Interviewer: The target is a GNAT family N-acetyltransferase from Sulfobacillus: MDAERFLTDGVVRLRRFRADDPAIDFAVLWYQDREVLDGAGGLDEKPFDRTRIERMYRYLDTHAELYIIEVRDRAQWLPIGDVALAPHTTPIVIGHPGWRSRGIGTRVLALIIGRARELGYPAVWAKEIWAHNVRSQRLFERMGFRRVEEGVDDQGRSWYRYRLDL

The starting design is a 67-residue minibinder: MIKTSFEAYSKLKKVFKEYKENKDFEKVLEVKESISDFVKDNFSLKNIAILLDIEDFIEEIRKERKK

A model of the two together, with the target as the first chain:
């Protein structure tokens, strides 16, 4: 029986994703939210169904350490999003709208930085941060990340890449 | 080289359109490899969705050719 891995600061917990994870019942709700789906660019903006979420999570779990983000809600831990840690990227989704703008992203990123150090990663990356996404830019800069690359896509949209050297 | 999700999506749409016209499956596989390489280093909801879409397209083509 594999020990369940989690990282926590007492307020937020990152629990390692597992096969048939009950958090997928919550993820179905997250991936119907317009802010989560926003940026699909001209694609049919249909919500992800359960099968597509399972495929996405299998991809992330295969190529990264995939965690379910949980918060303390009375006597239990409530799933509210996901985060994946890999050598080259670290996507964070706070899927539950009631927990956005409450400093959860800062706590998640701090736990992930600690885990990246444990793994011996030379850096943590935040990629494809759009110029209009000022909140994410402020978060990463506040946490010590440096803007290391910028460009403009074929639609004229500016983007940045951030790195934190460990 | 694909640098953003919008570039990945643009390549996806273009190759779907071109395949309808010329049936060039090798080009579809080339575009899928480019998208896959980009997504390995740039995980996100959108980028994985783009990868899953081209994988589904490839599977549809393979089923059609098995008739």

How does it sit?

Designer: Its first helix and preceding loop meet target Glu128, Trp130 and Trp159. Its third helix and the loop before it cover target Phe48, Met56, Tyr59 and Leu60, with salt bridges to Arg52 and Arg55. These structures, and every verdict on binding, are computed rather than measured.

Interviewer: The first round changes binder lysine 46 to arginine. What happens?

Designer: Computed binding holds steady, so the start remains the current lead. In helix 3, arginine rests against target Gly41, which lysine only grazes, but binder Asp41 loses its backbone hydrogen bond to target Lys127.

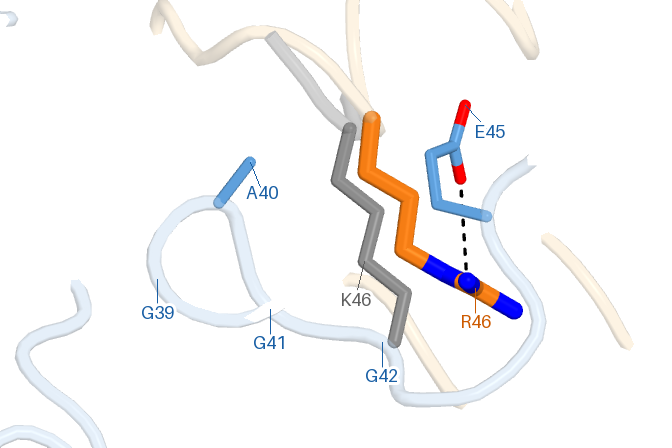
Lysine 46 (gray, old) to arginine (orange, new), with target Ala40 and Gly41 (blue). The close-ups each come from a single predicted structure, whose polar contacts are dashed; the discussion ignores those that don't recur across predictions.

Interviewer: And serine 10 to histidine, in helix 1?

Designer: It scores level and is dropped. Histidine reaches target Gln155 where serine has no steady partner, but an added contact need not add predicted affinity.

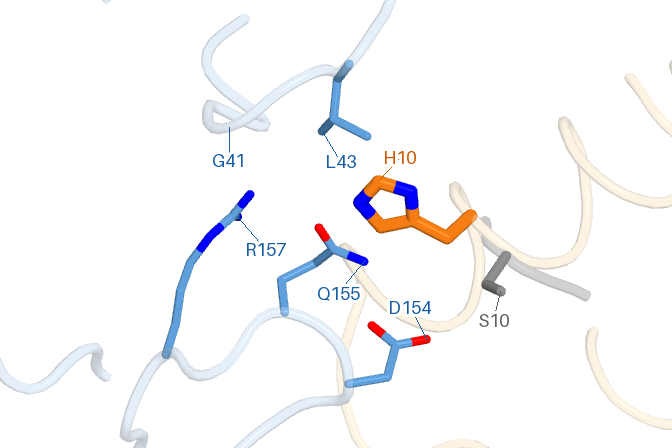
Serine 10 to histidine, with target Asp154 and Gln155.

Interviewer: Leucine 12 to tyrosine, with alanine 49 to tyrosine?

Designer: The pair scores below the current lead. Position 12 stays off the interface. Tyr49 gains target Ala40, Gly41 and Met56 but loses the backbone hydrogen bond to Arg52. The binder shifts, perhaps to accommodate the ring, shedding contacts near its N-terminus.

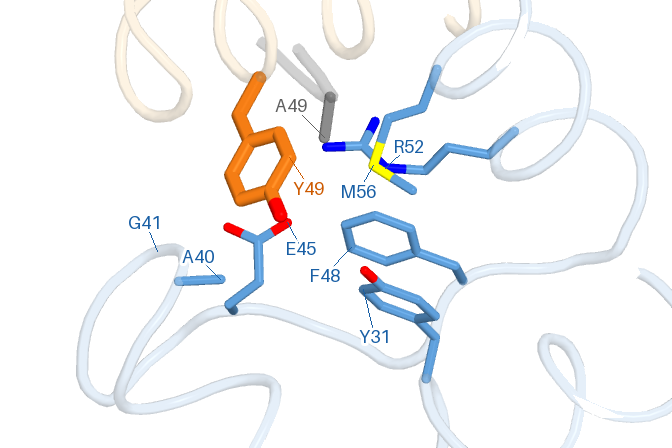
Alanine 49 to tyrosine, with target Phe48, Arg52 and Met56.

Interviewer: What about aspartate 41 to leucine and leucine 45 to valine?

Designer: Computed binding goes up, and both are kept. Leu41, in helix 2, trades a backbone hydrogen bond with target Lys127 for packing against His88. Val45 retains target Tyr31 and Phe48 while exchanging Leu37 for Ala40. Either substitution could be responsible.

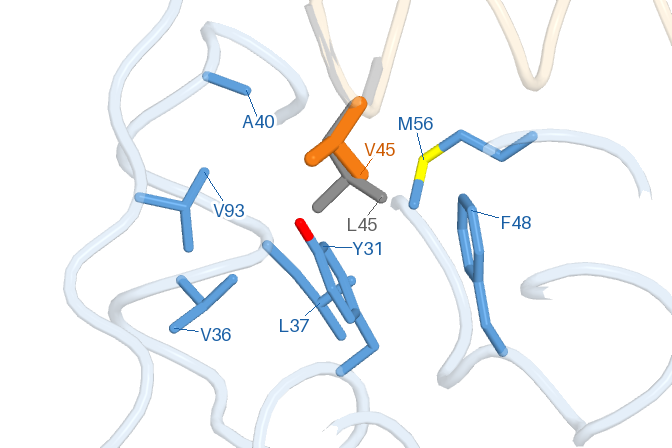
Leucine 45 to valine, with target Tyr31, Ala40 and Phe48.

Interviewer: Lysine 46 to arginine again, with isoleucine 48 to valine?

Designer: That is expected to hurt. Arginine adds target Phe48, and valine keeps isoleucine's partners, target Met56, Tyr59 and Leu60. The shorter branch may fill that hydrophobic patch less well, though its effect isn't isolated.

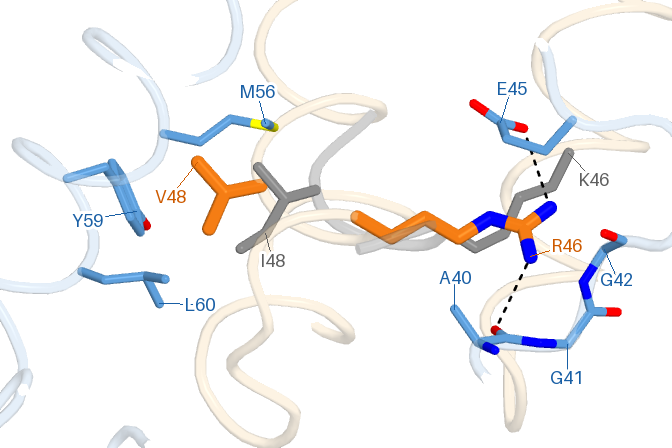
Lysine 46 to arginine and isoleucine 48 to valine, with target Ala40, Met56 and Tyr59.

Interviewer: Phenylalanine 43 to proline, in the loop before helix 3?

Designer: It is predicted to stabilize the complex and joins the current lead. Proline keeps target His63, Ala86 and Thr89 but gives up others, including Tyr59 and Leu60. Elsewhere, binder Phe6 gains target Glu128 and Trp159. A stiffer loop may outweigh the lost packing.

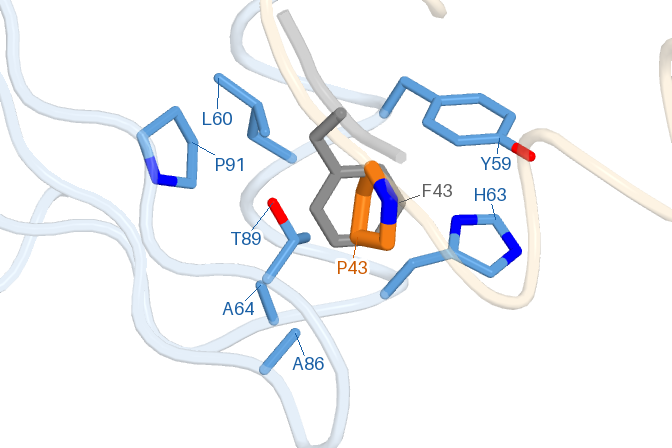
Phenylalanine 43 to proline, with target His63, Ala86 and Thr89.

Interviewer: How does alanine 49 to serine fare?

Designer: Computed binding is essentially unchanged, so alanine stays. The hydroxyl adds hydrogen bonds to target Glu45 and Arg52, which may merely repay the cost of shedding water.

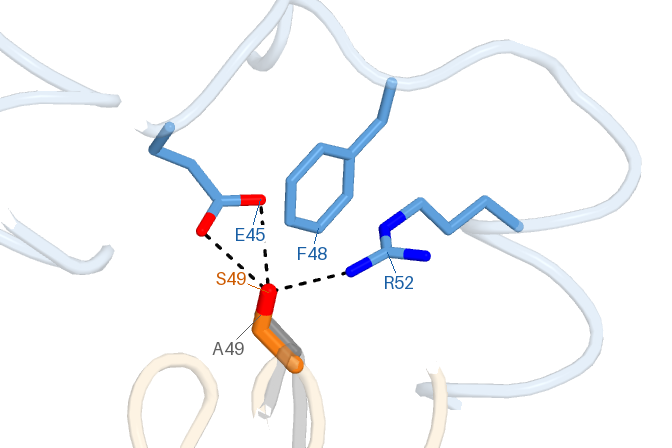
Alanine 49 to serine, with target Glu45 and Arg52.

Interviewer: Valine 45 to leucine, plus aspartate 53 to valine?

Designer: This scores far below the current lead. Leu45 loses target Phe48, and Val53 forfeits the salt bridge to target Arg52. Removing the acid also relieves a like-charge approach to target Glu45, apparently too little to compensate.

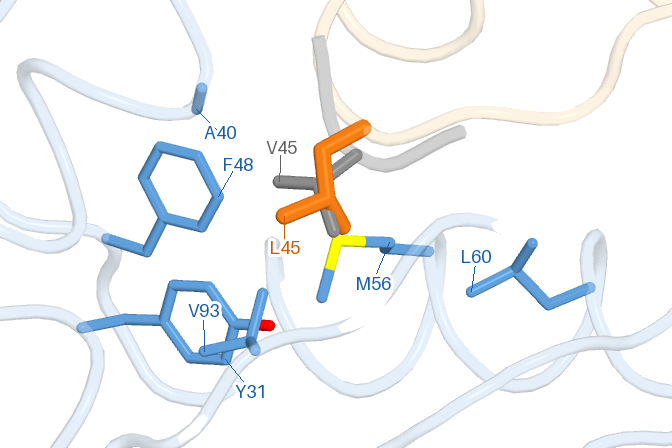
Valine 45 to leucine, with target Tyr31, Phe48 and Met56.

Interviewer: Valine 39 to methionine, in helix 2?

Designer: It is expected to help, and is carried forward. The longer, flexible side chain spans target Tyr59 and His63, where valine reaches only Tyr59. Binder Leu52 and Glu55 also engage that tyrosine now, suggesting a snugger fit around its ring.

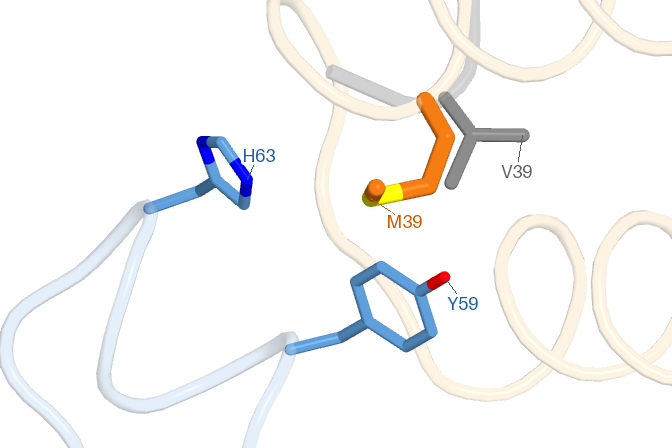
Valine 39 to methionine, with target Tyr59 and His63.

Interviewer: Leucine 51 to alanine with leucine 52 to phenylalanine?

Designer: Computed binding goes down sharply. Ala51 no longer reaches target Tyr59, and Phe52 leaves target Arg52 and Tyr59 for Met56. Binder Glu55 also releases the tyrosine, so uncovering that ring is a plausible cause.

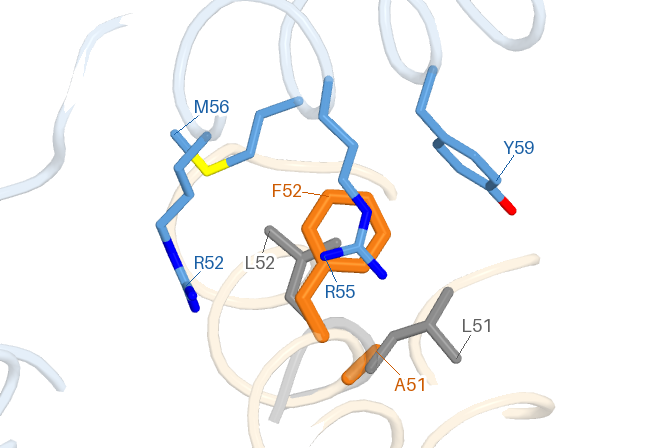
Leucine 51 to alanine and leucine 52 to phenylalanine, with target Arg55, Met56 and Tyr59.

Interviewer: Phenylalanine 6 to isoleucine and lysine 40 to glutamate?

Designer: Together they are predicted to destabilize the complex greatly. Ile6 keeps the same partners, including target Trp130 and Trp159, while Glu40 nearly loses target His63. An aromatic ring may suit those tryptophans better, but the contacts don't settle it.

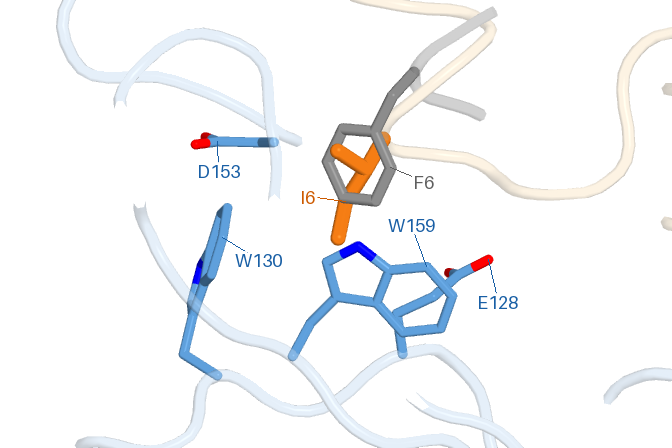
Phenylalanine 6 to isoleucine, with target Trp130 and Trp159.

Interviewer: And phenylalanine 6 to proline, alongside lysine 46 to glutamate?

Designer: They are expected to hurt badly. Proline loses target Asp153 and offers the tryptophans less surface. Glu46 forms a salt bridge with target Lys127 but sits near Glu128, which may repel it.

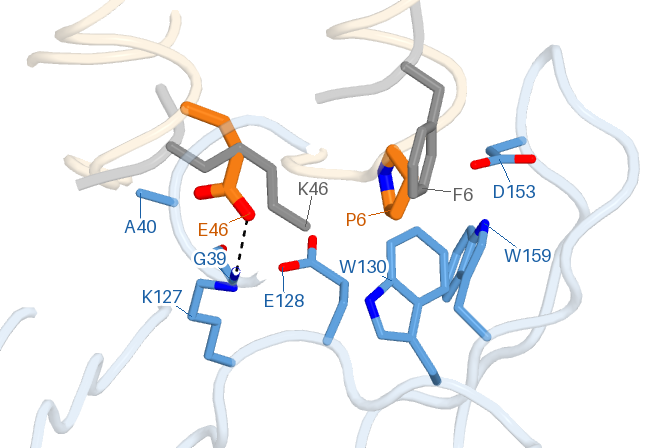
Phenylalanine 6 to proline and lysine 46 to glutamate, with target Lys127, Glu128 and Trp130.

Interviewer: Threonine 4 to valine with proline 43 to arginine?

Designer: That round scores far below the current lead. Thr4 had met target Trp159, and Pro43 target His63 and Ala86. With both loop residues changed, the binder cannot be placed reliably, so contacts offer no explanation.

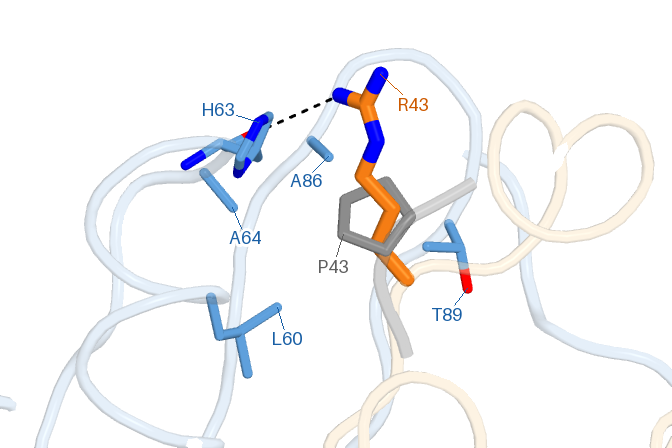
Proline 43 to arginine, with target His63 and Ala86.

Interviewer: What does isoleucine 48 to leucine do?

Designer: Computed binding goes down steeply. Leucine still touches target Met56, Tyr59 and Leu60, but binder Val45 loses target Ala40 and Phe48, and binder Leu52 loses target Tyr59. Moving the branch point probably changes how helix 3 seats.

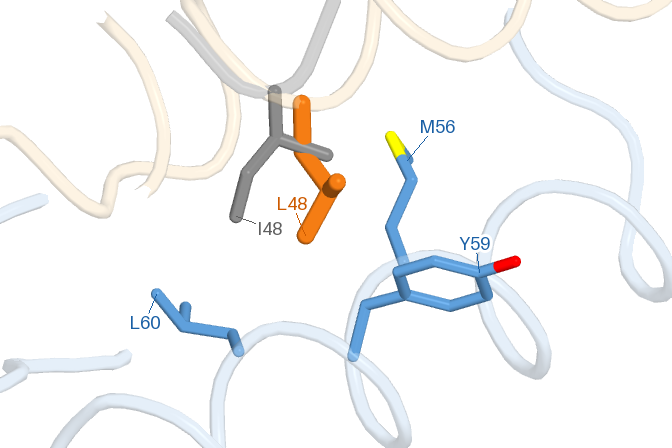
Isoleucine 48 to leucine, with target Met56, Tyr59 and Leu60.

Interviewer: Lysine 46 to arginine and alanine 49 to serine together?

Designer: The combination scores above the current lead and replaces it. Arg46 leaves target Ala40 to hydrogen-bond with the backbones of Gly41 and Glu128, while Ser49 adds a hydrogen bond to target Arg52. Binder Tyr9, Arg46 and Ile50 gather around target Leu43. Each substitution alone was neutral in an earlier lead, so the gain may depend on their pairing or on the intervening changes.

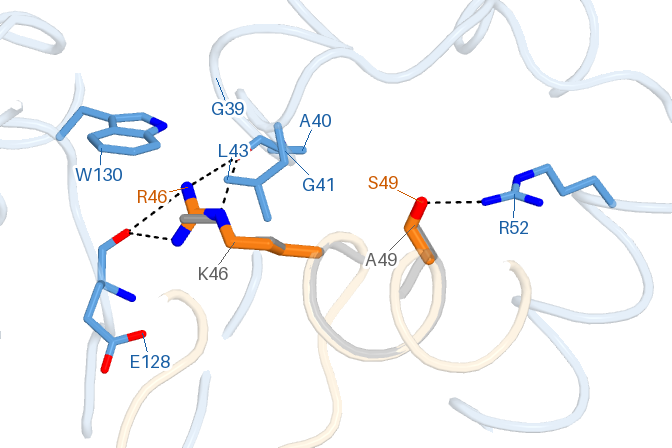
Lysine 46 to arginine and alanine 49 to serine, with target Gly41, Leu43, Arg52 and Glu128.

Interviewer: Phenylalanine 6 to methionine, with proline 43 to aspartate?

Designer: These are predicted to destabilize the complex severely. Met6 gains target Arg157 but loses Leu43, Glu128 and Trp159. Asp43 only skims the surface proline occupied and lacks its backbone hydrogen bond to target Thr89.

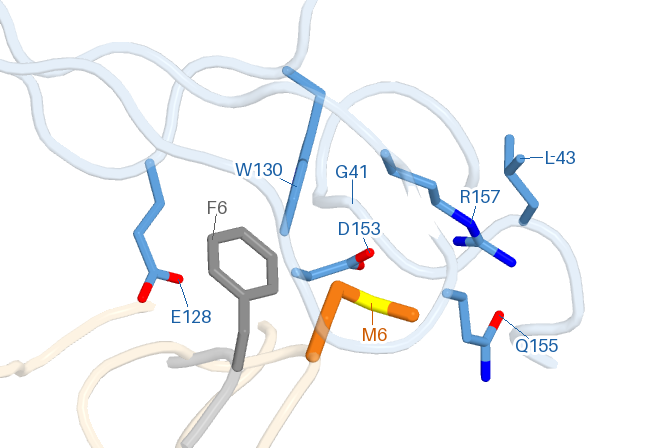
Phenylalanine 6 to methionine, with target Trp130, Asp153 and Arg157.

Interviewer: Tyrosine 9 to lysine and leucine 52 to glycine?

Designer: Computed binding goes far down, and no dependable pose emerges. Tyr9 had held target Leu43, and Leu52 target Arg52, Arg55 and Tyr59. Glycine might also loosen helix 3, but that is conjecture.

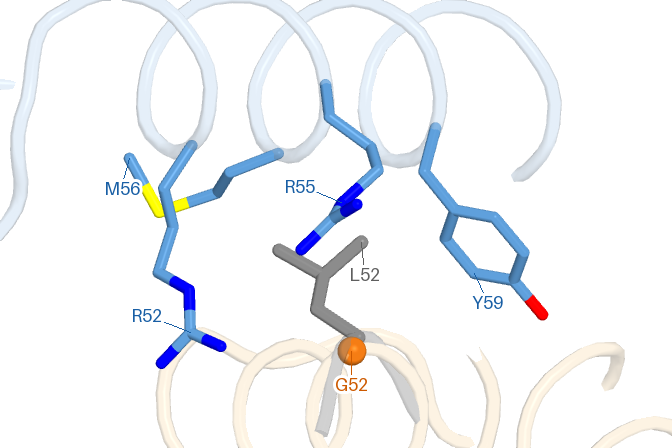
Leucine 52 to glycine, with target Arg52, Arg55 and Tyr59.

Interviewer: Glutamate 55 to aspartate, in helix 3?

Designer: It is expected to hurt greatly. Glutamate forms a salt bridge with target Arg55 and a hydrogen bond with Tyr59. Aspartate, one carbon shorter, only brushes Arg55, suggesting that the charge needs sufficient reach.

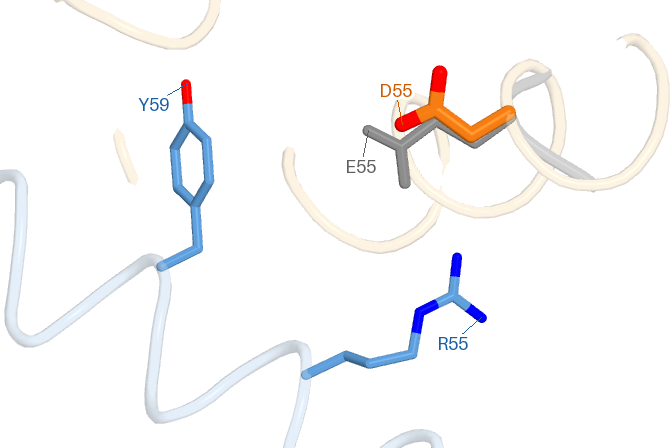
Glutamate 55 to aspartate, with target Arg55 and Tyr59.

Interviewer: Which design comes out best?

Designer: The one carrying Met39, Leu41, Pro43, Val45, Arg46 and Ser49: MIKTSFEAYSKLKKVFKEYKENKDFEKVLEVKESISDFMKLNPSVRNISILLDIEDFIEEIRKERKK

It scores far above the start, with a confidently predicted interface.

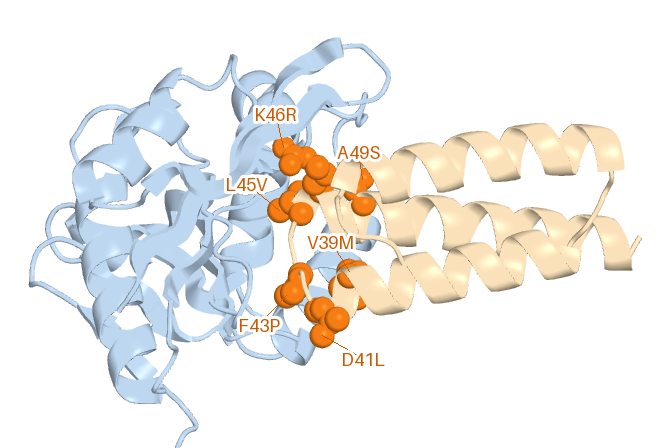
The final complex, target pale blue and binder pale orange, with side chains changed from the start as orange spheres.

Interviewer: So what does this target want from a binder?

Designer: The predictions favor close hydrophobic packing around target Tyr59, from binder Met39, Ile48, Leu51 and Leu52, with isoleucine's particular shape at 48. They favor proline at 43 and acids that reach target Arg52 and Arg55, especially glutamate at binder position 55.

Paired substitutions give less direct support for aromatic Phe6 against the target's tryptophans, Tyr9 on target Leu43, compact Val45, and Arg46 with Ser49 as hydrogen-bond partners. The predictions argue against a bulky ring at 49, charged residues at 43, and shortening the side chains around target Tyr59. Even a conservative substitution there can cost much computed binding.